How do you hold on to a protein surface where greasy and charged side chains lie side by side? That was the problem posed by this site on a bacterial polymer-forming cytoskeletal protein. Its strands carried leucine, isoleucine and tyrosine, with glutamate, lysine and arginine close by, and a nanobody had to cover the first group without stranding the second.

The target sequence was: MLDKAQKTGTTAIFDGISVTGNIKGSHNLYLNGQFEGTIDLTALLLVGKTGKLKGKVKAEYVIIEGEVEGKVIAHEKVELRAGGRYKGEILAPSVMISDNSFFDGVVQMLKEGTEPPPISTKIKPPEIEQSIKDLKES

The starting nanobody was: QLQLVESGGGLVQAGGSMRLSCAASGSISGYAMGWHRQAPGKQRELVAAIIIKFTMYDDSVKGRFTISRDNTKNTVYLQMNSLKVEDTAVYYCARAEHPFDPPAYWGQGTQVTVSS

Folding the sequences together gives this model.
């Protein structure tokens, strides 16, 4: 029998809640409150418009509409959506940065099990934003 | 404005299966899509939701229901297996920014009736 609870669980931290510590797990995490520390997920992290995150993140997929400061590593993709604010490092094989967002930092595009990215793959925020917008559909 | 149209409802015997579809008149890409249900005399409740590929389910339907989406067809599906009499309700498709946000758009609903 498929263990649906382990793979489809969802945790929410709503606006008005402040947490410091470490989160590890296989749940999706919806963050609309404040969090400082380390997040290590095998699923989705969504930082909502009222969400504020400081620290280090590992996740499969990260969506940012609020504020994030620190280092984010995503196995699949990071989306910095309209209204989102980011300071620090993003490491992922795919990154989208909306033209209505704020990004002050570094993006490193990663490919697993392949050669390290060449120097010419260092991506400026505007070029990443432009490329991601060309691929995004709504 | 965006229109959501549900189909696939009807009468089914307990233990049976049914698949609901929700066709959107515009893009659903990037949004949280969900199925809600309202049984007679009860409040409308979230049954399942999906954003990107990530799903969430009410405990009462976990392991029996599966939500999926096809962004190229702007369609959301709910596969319902091992149906029970208590699953009887009007099922509504909805679109929201995020799974915990109130939906901005609702379909008109499709009746699902499970008989013993």
């Amino acid at each position: 029998m498929l263990d649906k609870a382990q793979k489809t669980g969802t945790t929410a931290i709503f606006d008005g809640i402040s947490v410091t510590g470490n989160i590890k797990g296989s749940h999706n995490l919806y963050l609309n409150g404040q969090f400082e520390g380390t997040i290590d997920l095998t699923a989705l992290l969504l930082v909502g418009k009222t969400g504020k995150l400081k620290g280090k993140v590992k996740a499969e997929y990260v969506i940012i509409e609020g504020e994030v400061e620190g280092k984010v590593i995503a196995h699949e993709k990071v989306e910095l959506r309209a209204g989102g604010r980011y300071k620090g490092e993003i490491l992922a094989p795919s990154v989208m940065i909306s033209d209505n967002s704020f990004f002050d930092g570094v993006v490193q595009m990663l490919k697993e099990g392949t050669e390290p990215p060449p120097i010419s793959t260092k991506i400026k925020p505007p070029e990443i934003e432009q490329s991601i917008k060309d691929l995004k559909e709504s | 404005q965006l229109q959501l149209v549900e189909s696939g409802g009807g009468l089914v015997q307990a233990g049976g299966s049914m698949r609901l579809s929700c066709a959107a008149s515009g893009s659903i890409s990037g949004y949280a899509m969900g199925w809600h249900r309202q049984a007679p005399g009860k409040q409308r409740e979230l049954v399942a939701a999906i954003i990107i590929k990530f799903t969430m389910y009410d405990d009462s339907v976990k392991g029996r229901f599966t939500i999926s989406r096809d962004n190229t067809k702007n369609t959301v599906y709910l596969q319902m297996n091992s149906l029970k009499v208590e699953d009887t309700a009007v099922y509504y498709c909805a679109r929201a920014e995020h799974p915990f946000d109130p939906p901005a758009y609702w379909g008109q609903g499709t009746q699902v009736t499970v008989s013993s």

All structures and outcomes here came from computational prediction, and none was confirmed by experiment. Residues were numbered sequentially along each chain, without an antibody numbering scheme. Every substitution was made in the nanobody, starting from the best design so far, which we will call the parent sequence.

## Trial 1

I51→S made the modelled interaction much weaker. In CDR2, I51 had only grazed target L44 and L46, yet with serine the nanobody could not be placed reliably. Such light contact hardly explained the loss; perhaps the isoleucine also supported its own loop.

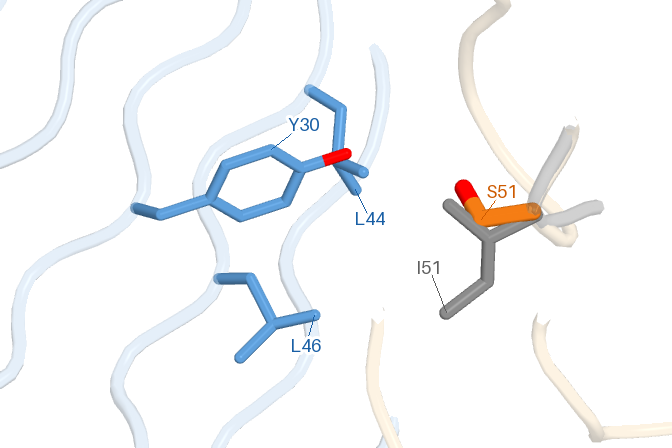
I51→S is laid onto the parent pose, with the old side chain gray, the new one orange, and target Y30, L44 and L46 blue. In every panel, a dashed line is a polar contact in that particular model; the text goes by what most predictions agree on, which may be fewer bonds.

## Trial 2

With K53→T/F100→Y, the modelled interaction weakened sharply, and no dependable pose emerged. K53 in CDR2 had formed salt bridges with target E60 and E76, while F100 in CDR3 had rested on target T10, A12, F14 and Y30. Losing the positive charge was a plausible cause, but this trial could not separate the two substitutions.

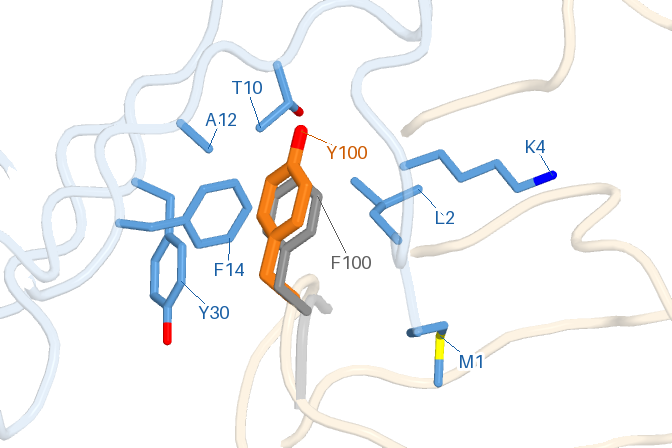
F100→Y is shown with target residues including T10, A12, F14 and Y30.

## Trial 3

P99→V, in CDR3, weakened the modelled interaction. Proline had made no lasting contact, whereas valine reached target Y30, as did nanobody M56. These added contacts left the decline unexplained.

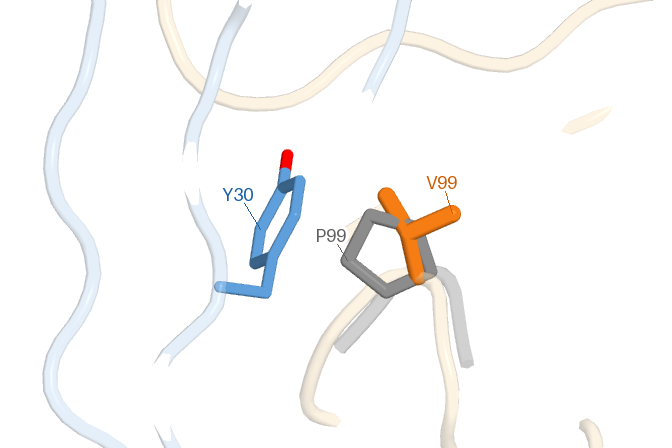
P99→V is shown beside target Y30.

## Trial 4

S29→D/T55→G strengthened the modelled interaction and gave us a new parent sequence. Position 29, in CDR1, had no persistent partner before or after, and position 55, in CDR2, lost its faint contact with target T8 and N28. An effect on loop shape was possible, but neither substitution could be credited alone.

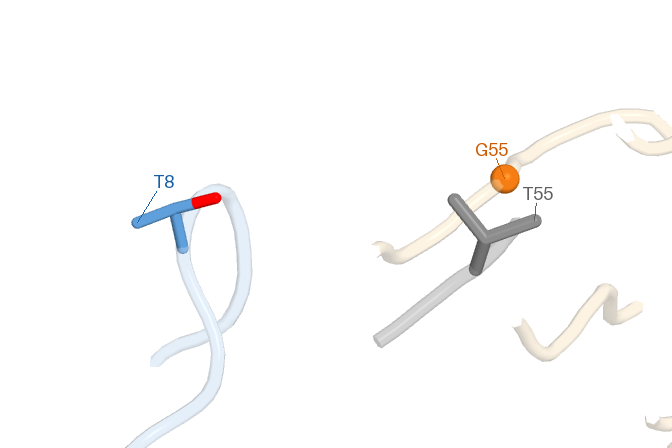
T55→G is shown near target T8.

## Trial 5

After I51→W/H98→N, the modelled interaction was far weaker, with no trustworthy placement. In the parent sequence, I51 lay against target L44, and H98 in CDR3 touched target Y30, L46 and E65, hydrogen bonding to the last. Tryptophan may have been too bulky, or asparagine may have covered less surface than the histidine ring.

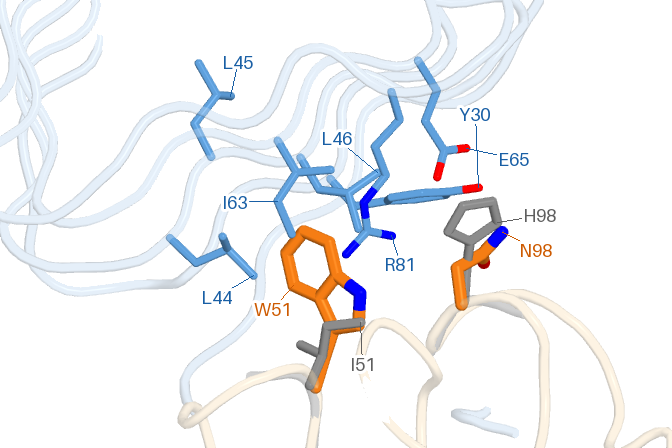
I51→W/H98→N is laid onto the parent pose near target Y30, L44, L46 and E65.

## Trial 6

F100→Y alone left the modelled interaction essentially unchanged, and it was not kept. Both rings met target L2, T10, A12, F14 and Y30, so the patch apparently tolerated a hydroxyl. That pointed to K53→T as the likelier cause of the loss in trial 2, although the parent sequence had since changed.

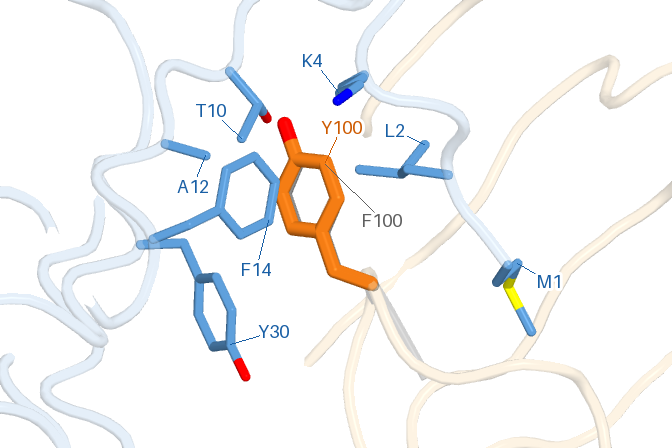
F100→Y is shown among target L2, T10, A12, F14 and Y30.

## Trial 7

D101→T gave a weaker modelled interaction. In CDR3, D101 had shared a backbone hydrogen bond with target M1, while threonine merely brushed target Y30. The pose moved, and nanobody L46, A49 and M56 lost contacts with the target's first two residues. Since threonine has the same backbone groups, aspartate probably helped to position the partners.

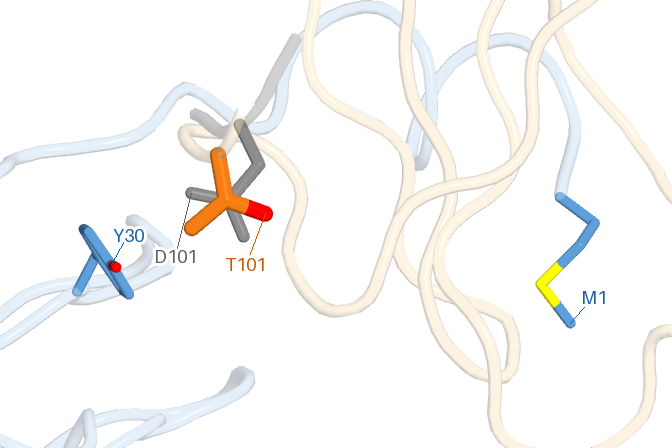
D101→T is shown with target M1 and Y30.

## Trial 8

I52→S/M56→I greatly weakened the modelled interaction and left the pose uncertain. Within CDR2, I52 had covered target Y61 and I63, and M56 had reached target L2 and T10. Serine removed nonpolar surface, and isoleucine replaced a flexible chain with a branched one; either could have spoiled the fit.

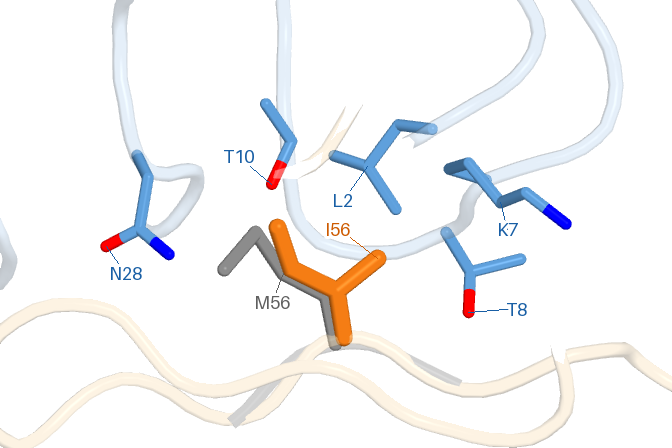
M56→I is laid onto the parent pose near target L2, T8 and T10.

## Trial 9

With P99→F, the modelled interaction grew stronger, and this variant became the parent sequence. By now P99 touched target L2 and made backbone hydrogen bonds with target M1 and L2. Phenylalanine kept all of that and added target Y30 and L46.

Neighbouring contacts rearranged too: nanobody I51 gained target L46 and I63, while nanobody I52 left target I63 and nanobody H98 left target Y30. Valine had also reached that tyrosine, in an earlier background, so the benefit probably came from the broader coverage of a ring.

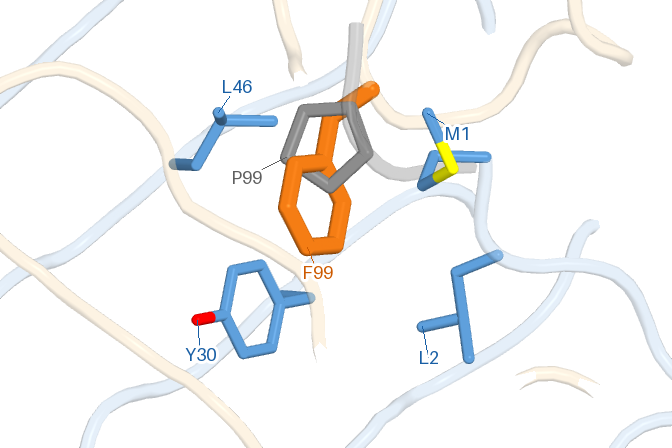
P99→F is shown with the old nanobody laid onto the new pose, beside target M1, L2, Y30 and L46.

## Trial 10

F54→L left the modelled interaction much weaker, without a reliable pose. This CDR2 ring had spanned target A43, L44, E60 and Y61. Leucine is also hydrophobic, so the size or flat shape of phenylalanine seemed to matter.

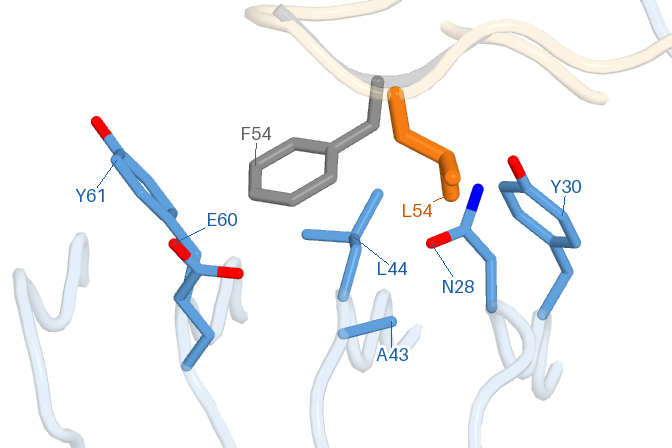
F54→L is laid onto the parent pose near target A43, L44, E60 and Y61.

## Trial 11

G55→T/E97→D produced a stronger modelled interaction, and both substitutions entered the parent sequence. Position 55 returned to its original threonine and kept a backbone hydrogen bond to target N28. In CDR3, E97 had lacked a steady partner, and aspartate just skimmed target E65.

Framework D59 gained contact with target T8, but nanobody I51 lost target L46, and nanobody H98 lost its hydrogen bond to target E65. These mixed changes neither explained the gain nor assigned it to one substitution.

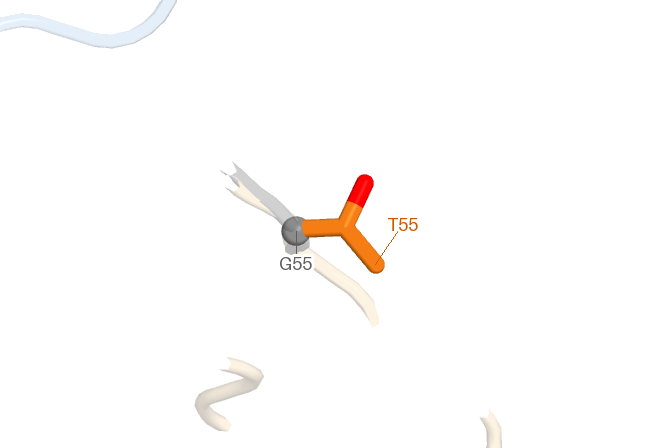
G55→T is shown with no target residue close enough to be drawn.

## Trial 12

Under I52→P/P102→E, the modelled interaction became far weaker, and no convincing complex was found. I52 had leaned on target Y61, and P102 in CDR3 had lightly touched target M1. Adding a proline to one loop and removing one from another could have reshaped either.

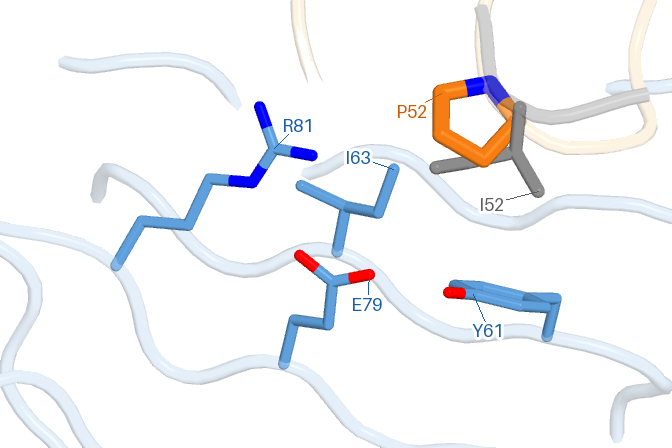
I52→P is laid onto the parent pose near target Y61, I63, E79 and R81.

## Trial 13

F54→R/A96→G severely weakened the modelled interaction, leaving the placement unresolved. F54 had contacted target N28, A43, L44, E60 and Y61, while A96 in CDR3 had met target M1. Loss of the ring was a likely contributor, given the leucine result, though glycine also removed a methyl group and may have loosened the loop.

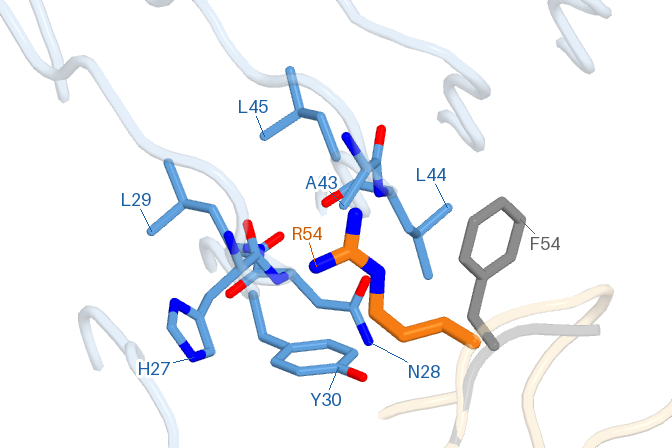
F54→R is laid onto the parent pose near target N28, A43 and L44.

## Trial 14

A49→M/P102→M made the modelled interaction much weaker. A49 in CDR2 had sat against target M1, which P102 also grazed, but neither methionine found a stable contact. The pose shifted, separating nanobody L46, M56 and D59 from target M1, L2 and T8, respectively. Larger side chains may have crowded out the target's N-terminus.

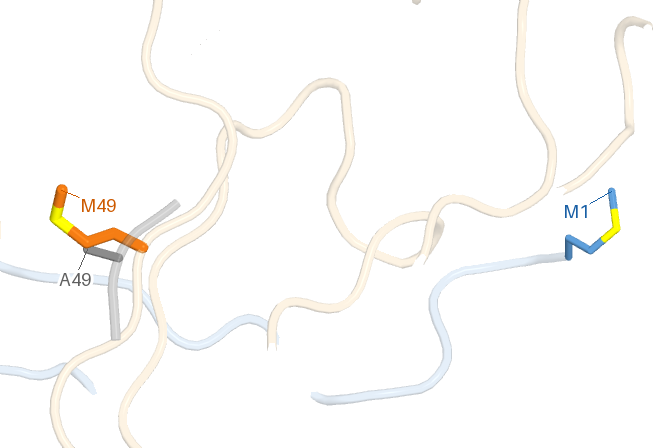
A49→M is shown with target M1.

## Trial 15

Following F100→H, the modelled interaction weakened greatly. Phenylalanine had reached target L2, F14, Y30, L31, N32, L46 and G48, of which histidine retained only Y30. Nanobody T55 and D59 lost hydrogen bonds to the target, although nanobody H98 regained its own to target E65. The smaller, more polar ring apparently suited this largely nonpolar patch poorly.

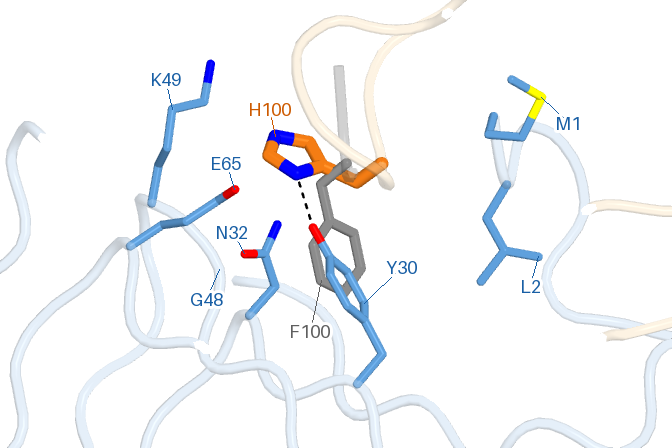
F100→H is shown with target residues including L2, Y30, N32 and G48.

## Trial 16

A32→Y/F54→N yielded a far weaker modelled interaction and no credible pose. A32 in CDR1 had made glancing contact with target M1, where tyrosine may not have fitted. Asparagine, meanwhile, put a small polar group where F54 had covered target L44 and Y61. Either could have been responsible.

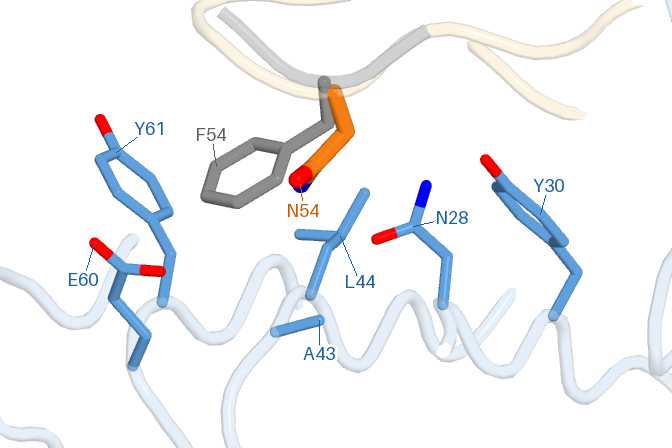
F54→N is laid onto the parent pose near target N28, A43, L44, E60 and Y61.

## Trial 17

With G34→R/F99→Y, the modelled interaction was much weaker. G34 in CDR1 had been just within reach of target M1, and arginine made no lasting contact. Tyrosine at 99 kept target Y30 and L46 but lost the backbone bonds to target M1 and L2, from which nanobody L46, A49 and M56 also parted. Arginine's bulk may have displaced the N-terminus, though the new hydroxyl could not be excluded.

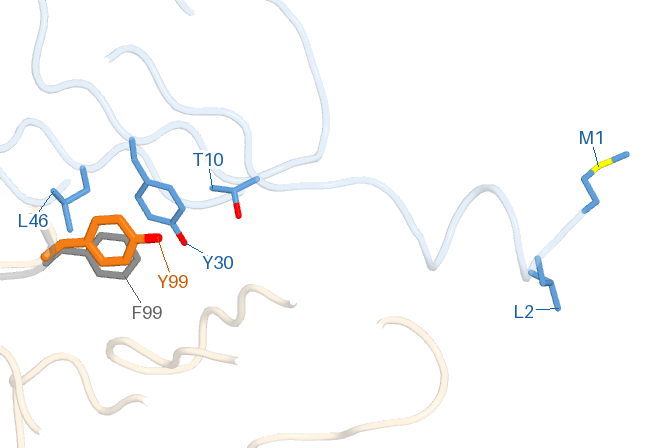
F99→Y is shown with target M1, L2, T10, Y30 and L46.

## What the predictions favored

The best design came from trial 11, with a confidently predicted interface and a much stronger modelled interaction than the start. Because position 55 had reverted, its net substitutions were S29→D/E97→D/P99→F, and only the last had been tested alone.

Its sequence was: QLQLVESGGGLVQAGGSMRLSCAASGSIDGYAMGWHRQAPGKQRELVAAIIIKFTMYDDSVKGRFTISRDNTKNTVYLQMNSLKVEDTAVYYCARADHFFDPPAYWGQGTQVTVSS

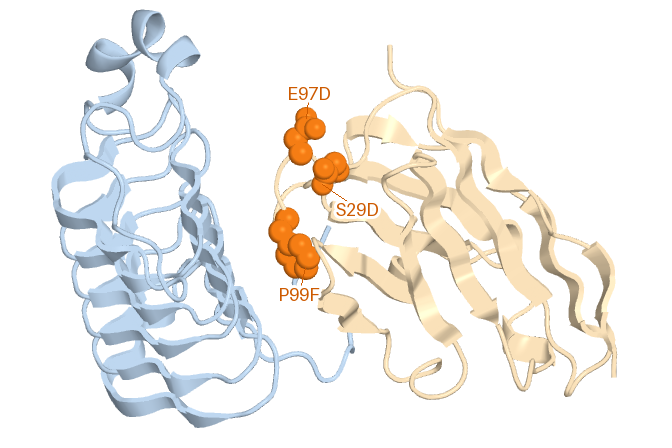
The final complex is shown with the target pale blue, the nanobody pale orange, and the side chains of S29→D/E97→D/P99→F as orange spheres.

So what did this target want? In CDR3, the predictions favored large aromatic rings at 99 and 100, over target L2, Y30 and L46. Phenylalanine served at both, and tyrosine was tolerated at 100 in an earlier parent sequence. In CDR2, they favored phenylalanine at 54 against target L44 and Y61, and isoleucine at 51. Paired substitutions also suggested keeping a nonpolar I52, and a positive K53 beside target E60 and E76.

The predictions further favored holding the target's N-terminus through the backbone of nanobody F99 and D101, apparently with small residues at nanobody positions 32, 34 and 49 leaving it room. The things to avoid were added bulk around target M1, threonine in place of nanobody D101, and smaller or strongly polar replacements for the nanobody's rings at 54 and 100.